A protein surface that mixes greasy side chains with charged ones asks two things of a binder: cover the hydrocarbon, and leave the charges with either water or a polar partner. This site on a TusA-related sulfurtransferase from Gammaproteobacteria posed that problem, with leucines and isoleucines lying among acidic residues and a lysine on its strands and loops.

The target sequence: MQHTPTETEITELLDASGLSCPLPLLKAKQALSQMAPGEVLKVIATDAGSVRDFRVYVDNSDHEMVDSFTEGECYIHIIRRGKVMQKGSKSLNA

The starting binder, a 114-residue nanobody: QVQLVESGGGLVQVGGSLRLSCVVSGSISSTYVVGWYRQAPGKRREMVADITSRDITLYAGSVKGRFTISRDNAKKTSYLQMNNVKPEDTGVYYCRLGQFRLYWGQGTQVTVSS

Modelled complex:
């Protein structure tokens, strides 16, 4: 069963459509680092590799995967920003 | 500053068609998602459709095959073509633009009558 959280819960939106891995994750890390704890990011991706990338990243973070599902050509990742602030704005995937 | 103005709402009969427009004005980047959302009385605002900067579309299951979202970047305008409308489609339709921050229009009423 697929479902989408209510749109009033989404705080930020990241358009990662057309981007190949690892770019969707890198951009999502940057977005999350600029968000306050509890805010919700919706990521729209089109690369299937993003599913594993986001699962691994969120599972190893203080963030919450609110939902992750497929809709048409897109892989949707809805992530609540955790309480622990990501260190700085520097990229960890140089 | 970004502003969104919806138009095209009104009364439409069950099974009929209606086209909504959303004009975006102000300073926006070239990479944004524009979408349509609706709210019926007493219900939460729900997603209807989104279209990405690469013209990839997303639809709620309840409107798939009946509604079509499109965008004209030169005119900074998004369209929602509503076909074969049903009573459950009644509500206020909001345009939303997202480029990290979210911007909402004031809404346009769509009323489906028999």
């Amino acid at each position: 069963m697929q479902h989408t959280p209510t749109e009033t819960e989404i705080t930020e939106l990241l358009d990662a459509s057309g981007l190949s891995c690892p770019l969707p994750l890198l951009k999502a890390k940057q977005a999350l680092s600029q968000m306050a704890p509890g805010e919700v990011l919706k990521v729209i991706a089109t690369d299937a590799g993003s599913v594993r990338d986001f699962r691994v990243y969120v599972d190893n973070s203080d963030h919450e995967m609110v939902d992750s599902f497929t809709e048409g050509e897109c892989y949707i990742h809805i992530i609540r920003r955790g309480k622990v602030m990501q260190k700085g704005s520097k990229s960890l995937n140089a | 500053q970004v502003q969104l103005v919806e138009s095209g709402g009104g009364l439409v009969q069950v099974g009929g068609s209606l086209r909504l427009s959303c004009v975006v004005s102000g300073s926006i980047s070239s990479t944004y998602v524009v979408g349509w959302y609706r709210q019926a009385p007493g219900k939460r605002r729900e997603m209807v459709a989104d279209i990405t900067s690469r013209d990839i579309t997303l639809y709620a299951g309840s409107v798939k095959g009946r509604f079509t979202i499109s965008r004209d970047n030169a005119k900074k305008t998004s369209y929602l073509q509503m076909n074969n409308v049903k009573p459950e489609d009644t509500g206020v339709y909001y345009c939303r633009l997202g480029q990290f921050r979210l911007y909402w229009g004031q809404g346009t009423q769509v009323t489906v009558s028999s």

Residues are numbered sequentially along each chain, not by an antibody scheme. Every complex described here was modelled, and every binding outcome was a prediction drawn from those models rather than a measurement. Each trial altered the baseline, meaning the best binder up to that point.

The first trial put threonine in place of Arg96, a CDR3 residue that formed a salt bridge with the target's Glu7 and lay near the like charge of its Lys42. With this substitution, engagement with the target was predicted to be impaired. The variant could not be placed reliably, but threonine was plausibly too short to reach the surface as arginine had.

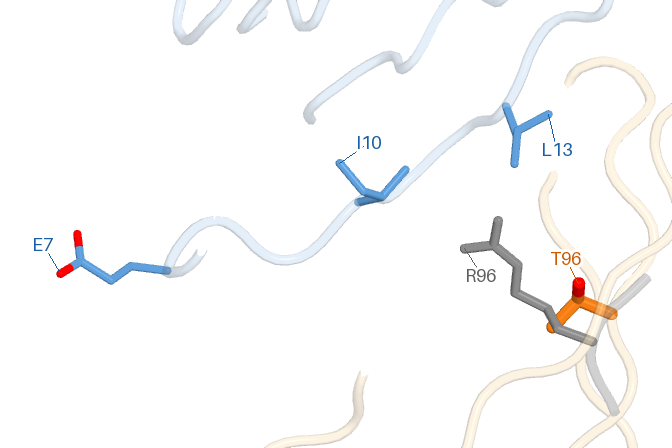
Threonine (orange) in place of Arg96 (gray), with target residues Glu7, Ile10 and Leu13 in blue. Only one of the repeated predictions is pictured each time, with dashes for its possible hydrogen bonds; the description keeps to bonds found in a majority of the models.

The second trial combined leucine in place of Ile56 with asparagine in place of Phe100. In CDR2, Ile56 had rested against target Thr46 and Cys74; in CDR3, Phe100 had touched target Ala31 and shared a backbone hydrogen bond with Leu13. The pair made a poorer predicted binder than the baseline. No dependable complex emerged, and although losing a hydrophobic side chain at 100 may have mattered, neither substitution could be blamed alone.

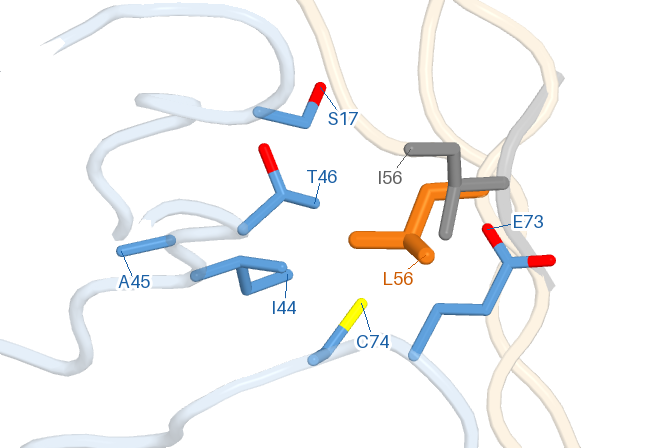
Leucine in place of Ile56, laid onto the earlier pose near target Thr46, Glu73 and Cys74.

Next came phenylalanine in place of Tyr32, a CDR1 residue that only grazed target Asp15. This variant was expected to bind less tightly than the baseline. Its position on the target was uncertain, and so faint a contact did not explain the cost of removing a hydroxyl.

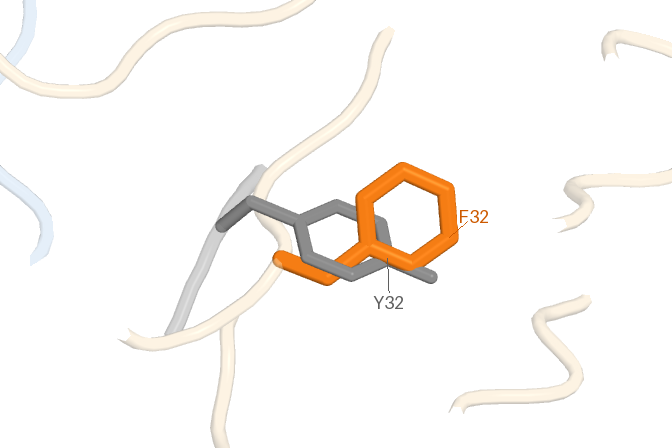
Phenylalanine in place of Tyr32, with no target residue close enough to draw.

The fourth trial put tryptophan in place of Asp50, which formed a salt bridge from CDR2 to target Lys42. In the prediction, this hurt binding. The model settled on no clear arrangement; a bulky, mostly nonpolar ring may have been a poor neighbour for the lysine. The starting design remained the baseline.

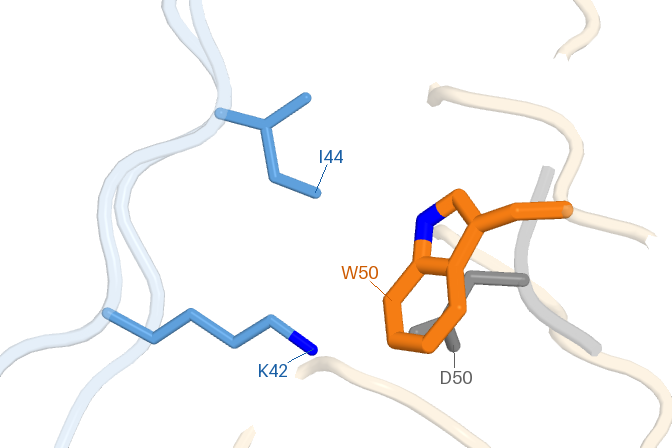
Tryptophan in place of Asp50, beside target Lys42 and Ile44.

Isoleucine in place of Val34 changed a CDR1 position that had no consistent contact with the target. The substitution was computed to enhance affinity and was carried forward. Ile34 made no lasting contact either, but the binder's Arg45 now met target Thr8, and the salt bridge from Asp50 to target Lys42 disappeared. The extra carbon may have adjusted the nanobody's internal packing, though the contacts did not establish this.

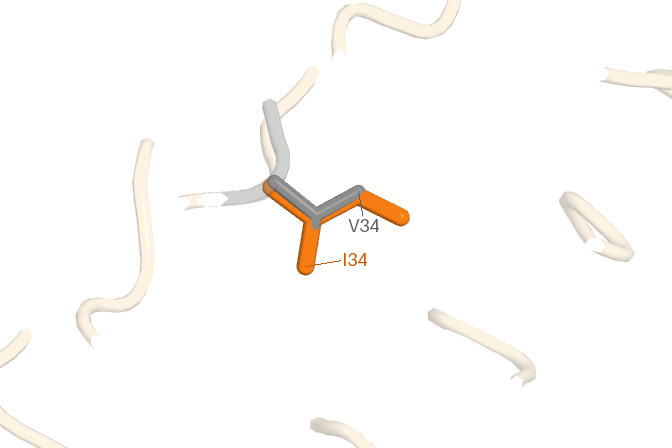
Isoleucine in place of Val34, with no target residue near enough to show.

The sixth trial tried histidine in place of Ile56, which by then lay against target Thr46, Glu73 and Cys74. The variant was predicted to come out ahead and became the baseline. His56 stayed against Thr46 and Cys74, while the binder's Leu102 slipped away from target Leu13. A flat ring with polar nitrogens probably suited this partly polar patch better than pure hydrocarbon.

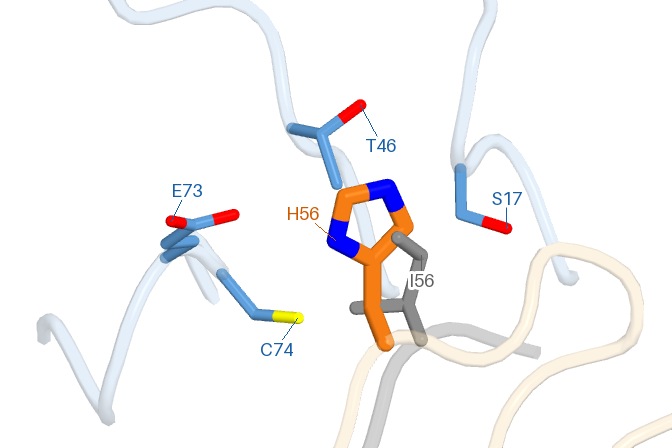
Histidine in place of Ile56, among target Ser17, Thr46, Glu73 and Cys74.

Arginine in place of His56 then replaced that ring beside target Thr46 and Cys74. Modelled engagement was severely impaired, so histidine stayed. Arg56 formed a salt bridge with target Glu73 and still touched Cys74, but it lost Thr46. A compact fit seemed to be worth more here than a charge pair at the end of a flexible chain.

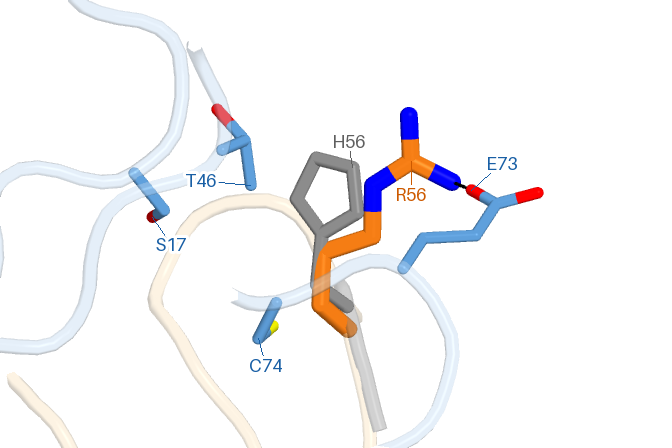
Arginine in place of His56, among target Ser17, Thr46, Glu73 and Cys74.

The eighth trial paired lysine in place of Arg54, which touched target Ser17 from CDR2, with arginine in place of Leu102, which covered target Ile10 and Thr11 from CDR3. Together they made a weaker predicted binder and were dropped. Lys54 kept Ser17, but Arg102 retained only Thr11. The binder's Arg96 left target Lys42 and hydrogen-bonded to the backbone of Ile10 and Thr11, while its Tyr37 and Met47 lost target Glu7. Uncovering hydrophobic Ile10 was a possible cost, though neither substitution was tested alone.

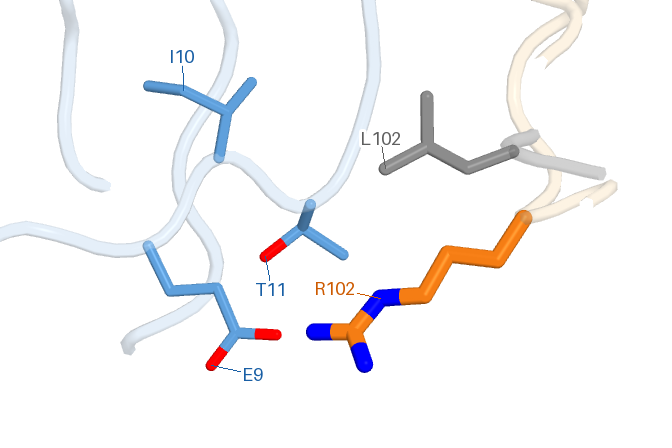
Arginine in place of Leu102 near target Glu9, Ile10 and Thr11, with the old binder laid onto the new pose.

Isoleucine in place of Leu102 revisited the contact with target Ile10 and Thr11. This variant was expected to bind about as well as the baseline and was not kept. Ile102 additionally reached target Glu12 and Leu13. The binder's Arg54 gained a salt bridge to target Asp15 and a hydrogen bond to the Ser17 backbone, while its Ser53 lost a backbone hydrogen bond to Asp15. The gains and losses may have cancelled.

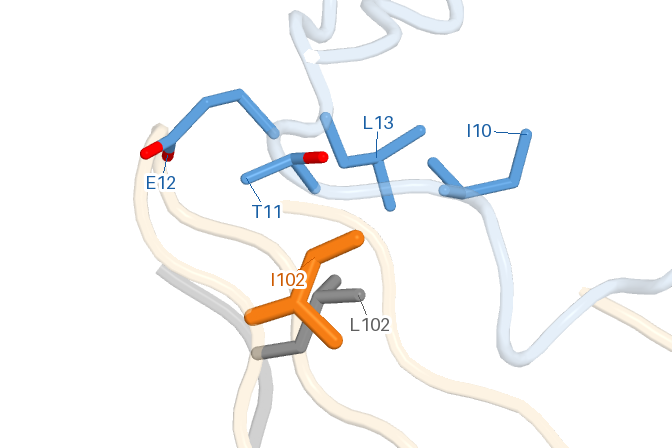
Isoleucine in place of Leu102, alongside target Ile10, Thr11, Glu12 and Leu13.

The tenth trial put threonine in place of Arg54, still against target Ser17, and serine in place of Tyr59, which brushed target Glu71. In the prediction these CDR2 substitutions helped binding, and both joined the baseline. Thr54 added a hydrogen bond to its contact with Ser17, Ser59 remained marginal, and the binder's Leu102 regained target Leu13. Pairing a short hydroxyl side chain with serine offered a reasonable explanation, but the credit belonged to the two substitutions jointly.

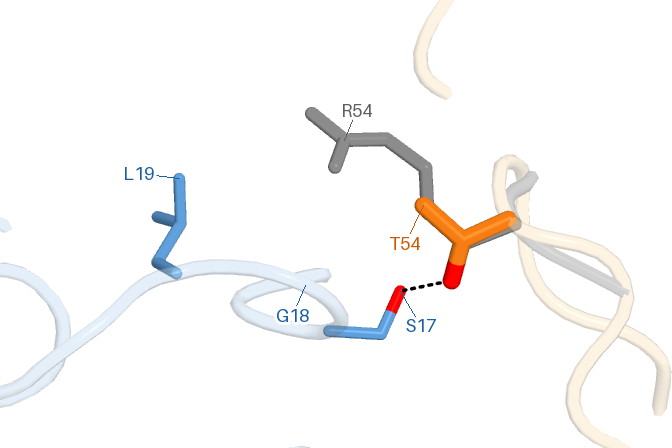
Threonine in place of Arg54, next to target Ser17, Gly18 and Leu19.

Aspartate in place of Ser53 altered a CDR2 residue that hydrogen-bonded to target Asp15 through both backbone and side chain. It was computed to lower affinity sharply, and serine was retained. No trustworthy pose was found. Most likely, trading a hydrogen bond donor for a carboxylate set two negative charges against each other.

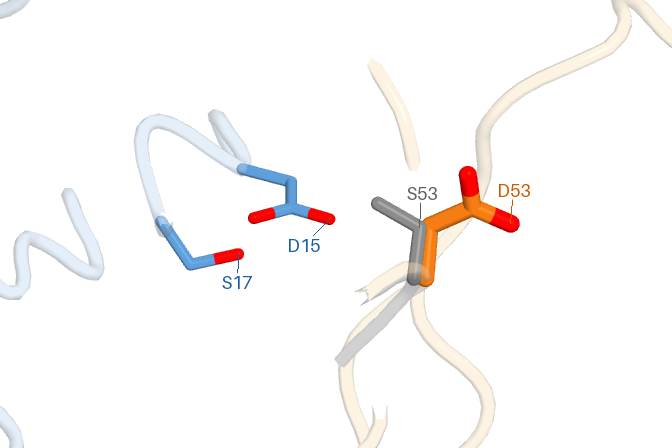
Aspartate in place of Ser53, near target Asp15 and Ser17.

The twelfth trial put alanine in place of Gly98, a CDR3 residue in glancing contact with target Leu13. The variant came out about level in the prediction, leaving the baseline unchanged. Ala98 settled against Leu13 while the binder's Leu102 lost it, perhaps just exchanging one hydrophobic contact for another.

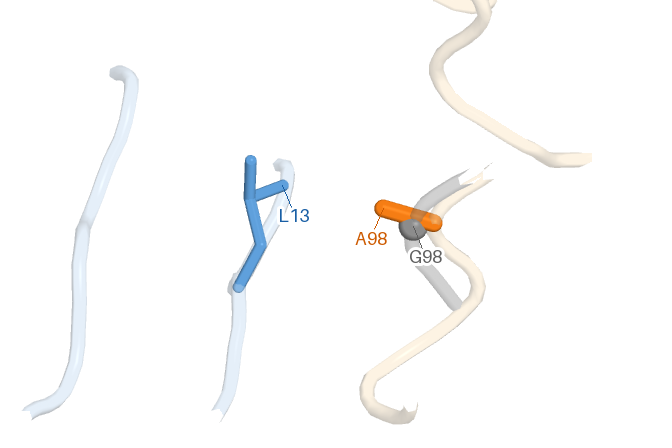
Alanine in place of Gly98, beside target Leu13.

Isoleucine in place of Ser59 enlarged a residue that scarcely reached target Glu71. Engagement was predicted to be preserved, and serine stayed. Ile59 was just as peripheral, and the binder's Leu102 again lost target Leu13. The side chain at 59 probably contributed little to the interface.

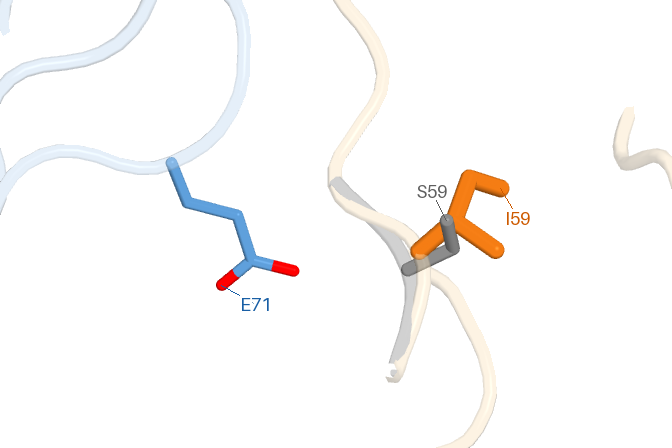
Isoleucine in place of Ser59, near target Glu71.

The fourteenth trial put leucine in place of Phe100, which touched target Glu12 and Ala31 and was hydrogen-bonded, backbone to backbone, with Leu13. This made a better predicted binder and set a new baseline. Leu100 kept the backbone bond and now nestled against target Leu14. The smaller hydrophobic side chain may have fitted more comfortably along the strand than the ring had.

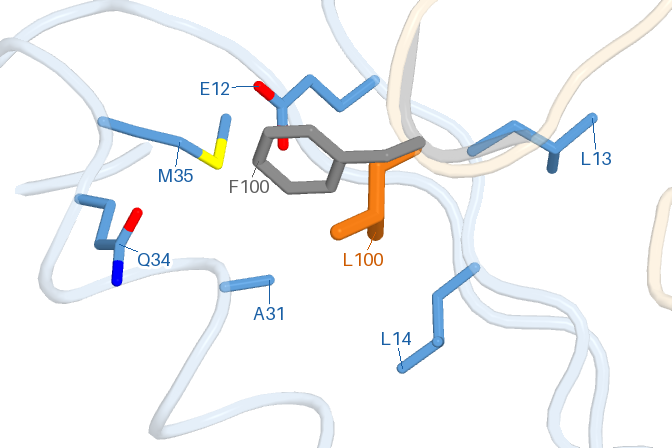
Leucine in place of Phe100, with target residues including Glu12, Leu13, Leu14 and Ala31.

Leucine in place of Asp50 removed a charge that by now only skimmed target Lys42. The variant was expected to bind far less tightly and was discarded. Leu50 met target Leu13 and Ile44, and the binder's Arg101 gained a salt bridge with target Glu12. However, its Val33 lost Ile44, and its Leu100 lost the backbone bond to Leu13. As with tryptophan, added nonpolar bulk seemed to disturb the surrounding fit.

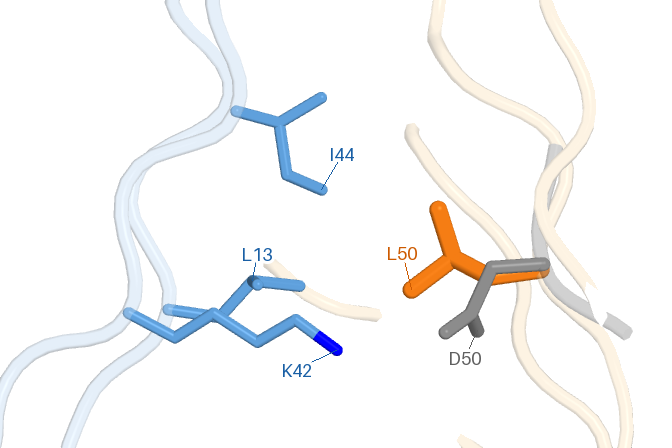
Leucine in place of Asp50, among target Leu13, Lys42 and Ile44.

The next trial put threonine in place of Ser59, whose backbone now hydrogen-bonded to target Glu71. In the model this neither helped nor hurt binding appreciably, and the baseline stood. Thr59 made only faint contact with Glu71, again suggesting a tolerant position at the rim.

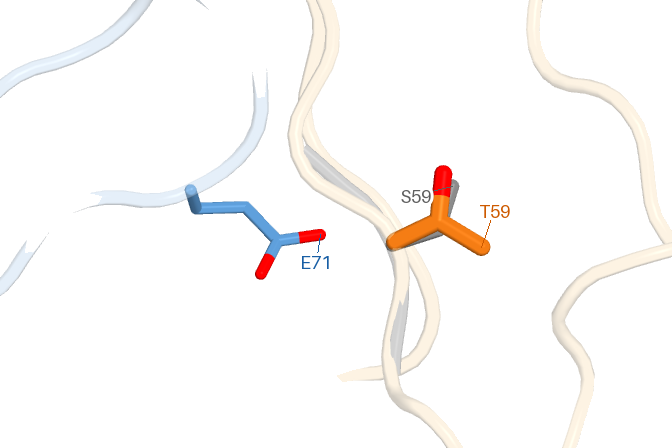
Threonine in place of Ser59, near target Glu71.

Serine in place of Arg96 was then combined with phenylalanine in place of Leu100. Arg96 had been sitting near target Lys42, while Leu100 held the target's Leu13 backbone and touched Leu14. The combination was computed to lower affinity greatly and was rejected. Ser96 had no stable contact, and Phe100 lay against target Gln30 and Ala31 without the backbone bond. The binder's Asp50 regained its salt bridge to Lys42, and its Arg101 made a backbone hydrogen bond to target Glu12. CDR3 may have shifted along the strand; earlier trials cast suspicion on both substitutions, but their shares here were unknown.

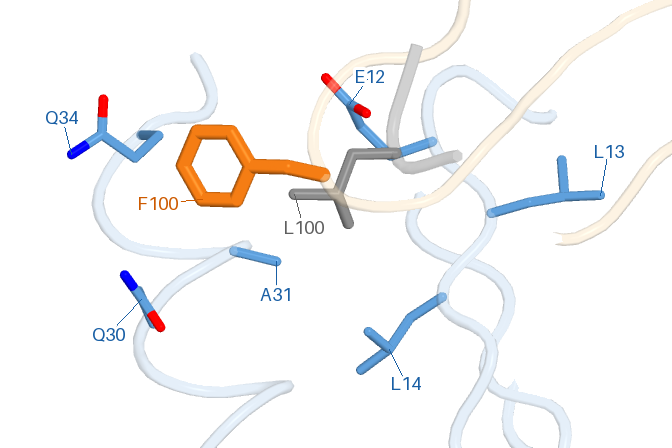
Phenylalanine in place of Leu100, with target residues including Leu13, Leu14, Gln30 and Ala31.

Isoleucine in place of Gln99 changed a CDR3 residue at the fringe of target Leu13. The variant was predicted to come out roughly level with the baseline and was not adopted. Ile99 hardly touched Leu13 either, so its extra hydrophobicity probably went unused.

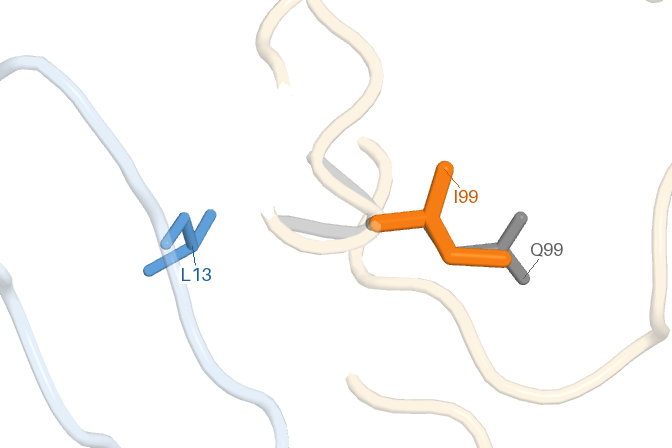
Isoleucine in place of Gln99, near target Leu13.

The best design overall came from the fourteenth trial and was predicted to bind far better than the start, with a confidently modelled interface. It carried isoleucine in place of Val34, threonine in place of Arg54, histidine in place of Ile56, serine in place of Tyr59 and leucine in place of Phe100.

Its sequence: QVQLVESGGGLVQVGGSLRLSCVVSGSISSTYVIGWYRQAPGKRREMVADITSTDHTLSAGSVKGRFTISRDNAKKTSYLQMNNVKPEDTGVYYCRLGQLRLYWGQGTQVTVSS

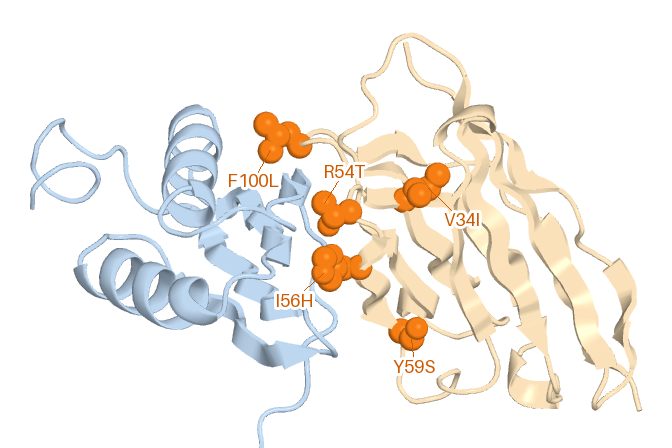
The final complex, with the target in pale blue, the binder in pale orange and the side chains that differ from the start as orange spheres.

For this target, the predictions favored medium-sized hydrophobic side chains over the strands. The binder's Val33 covered target Leu13 and Ile44, its Leu58 lay on Ile44, Cys74 and Ile76, and its Leu102 met Ile10, Thr11 and Leu13, with isoleucine serving about equally at 102. At binder position 100 they preferred leucine, which touched target Leu14 while keeping the backbone bond to Leu13. Away from direct contact, they preferred isoleucine at 34 and tyrosine at 32, for reasons the contacts left open.

Opposite target Asp15 and Ser17, the favored design presented the small hydroxyl side chains of Thr52, Ser53 and Thr54. Its His56 combined packing against target Thr46 and Cys74 with a hydrogen bond to Glu73 in the final model. Binder positions 59, 98 and 99 tolerated the single substitutions tried.

The predictions argued against an acid at binder position 53, arginine at 56, a larger hydrophobic residue in place of Asp50, and a short polar one in place of Arg96, despite that arginine's closeness to target Lys42. A new salt bridge or hydrophobic contact did not reliably improve predicted binding when it came at the expense of the existing fit.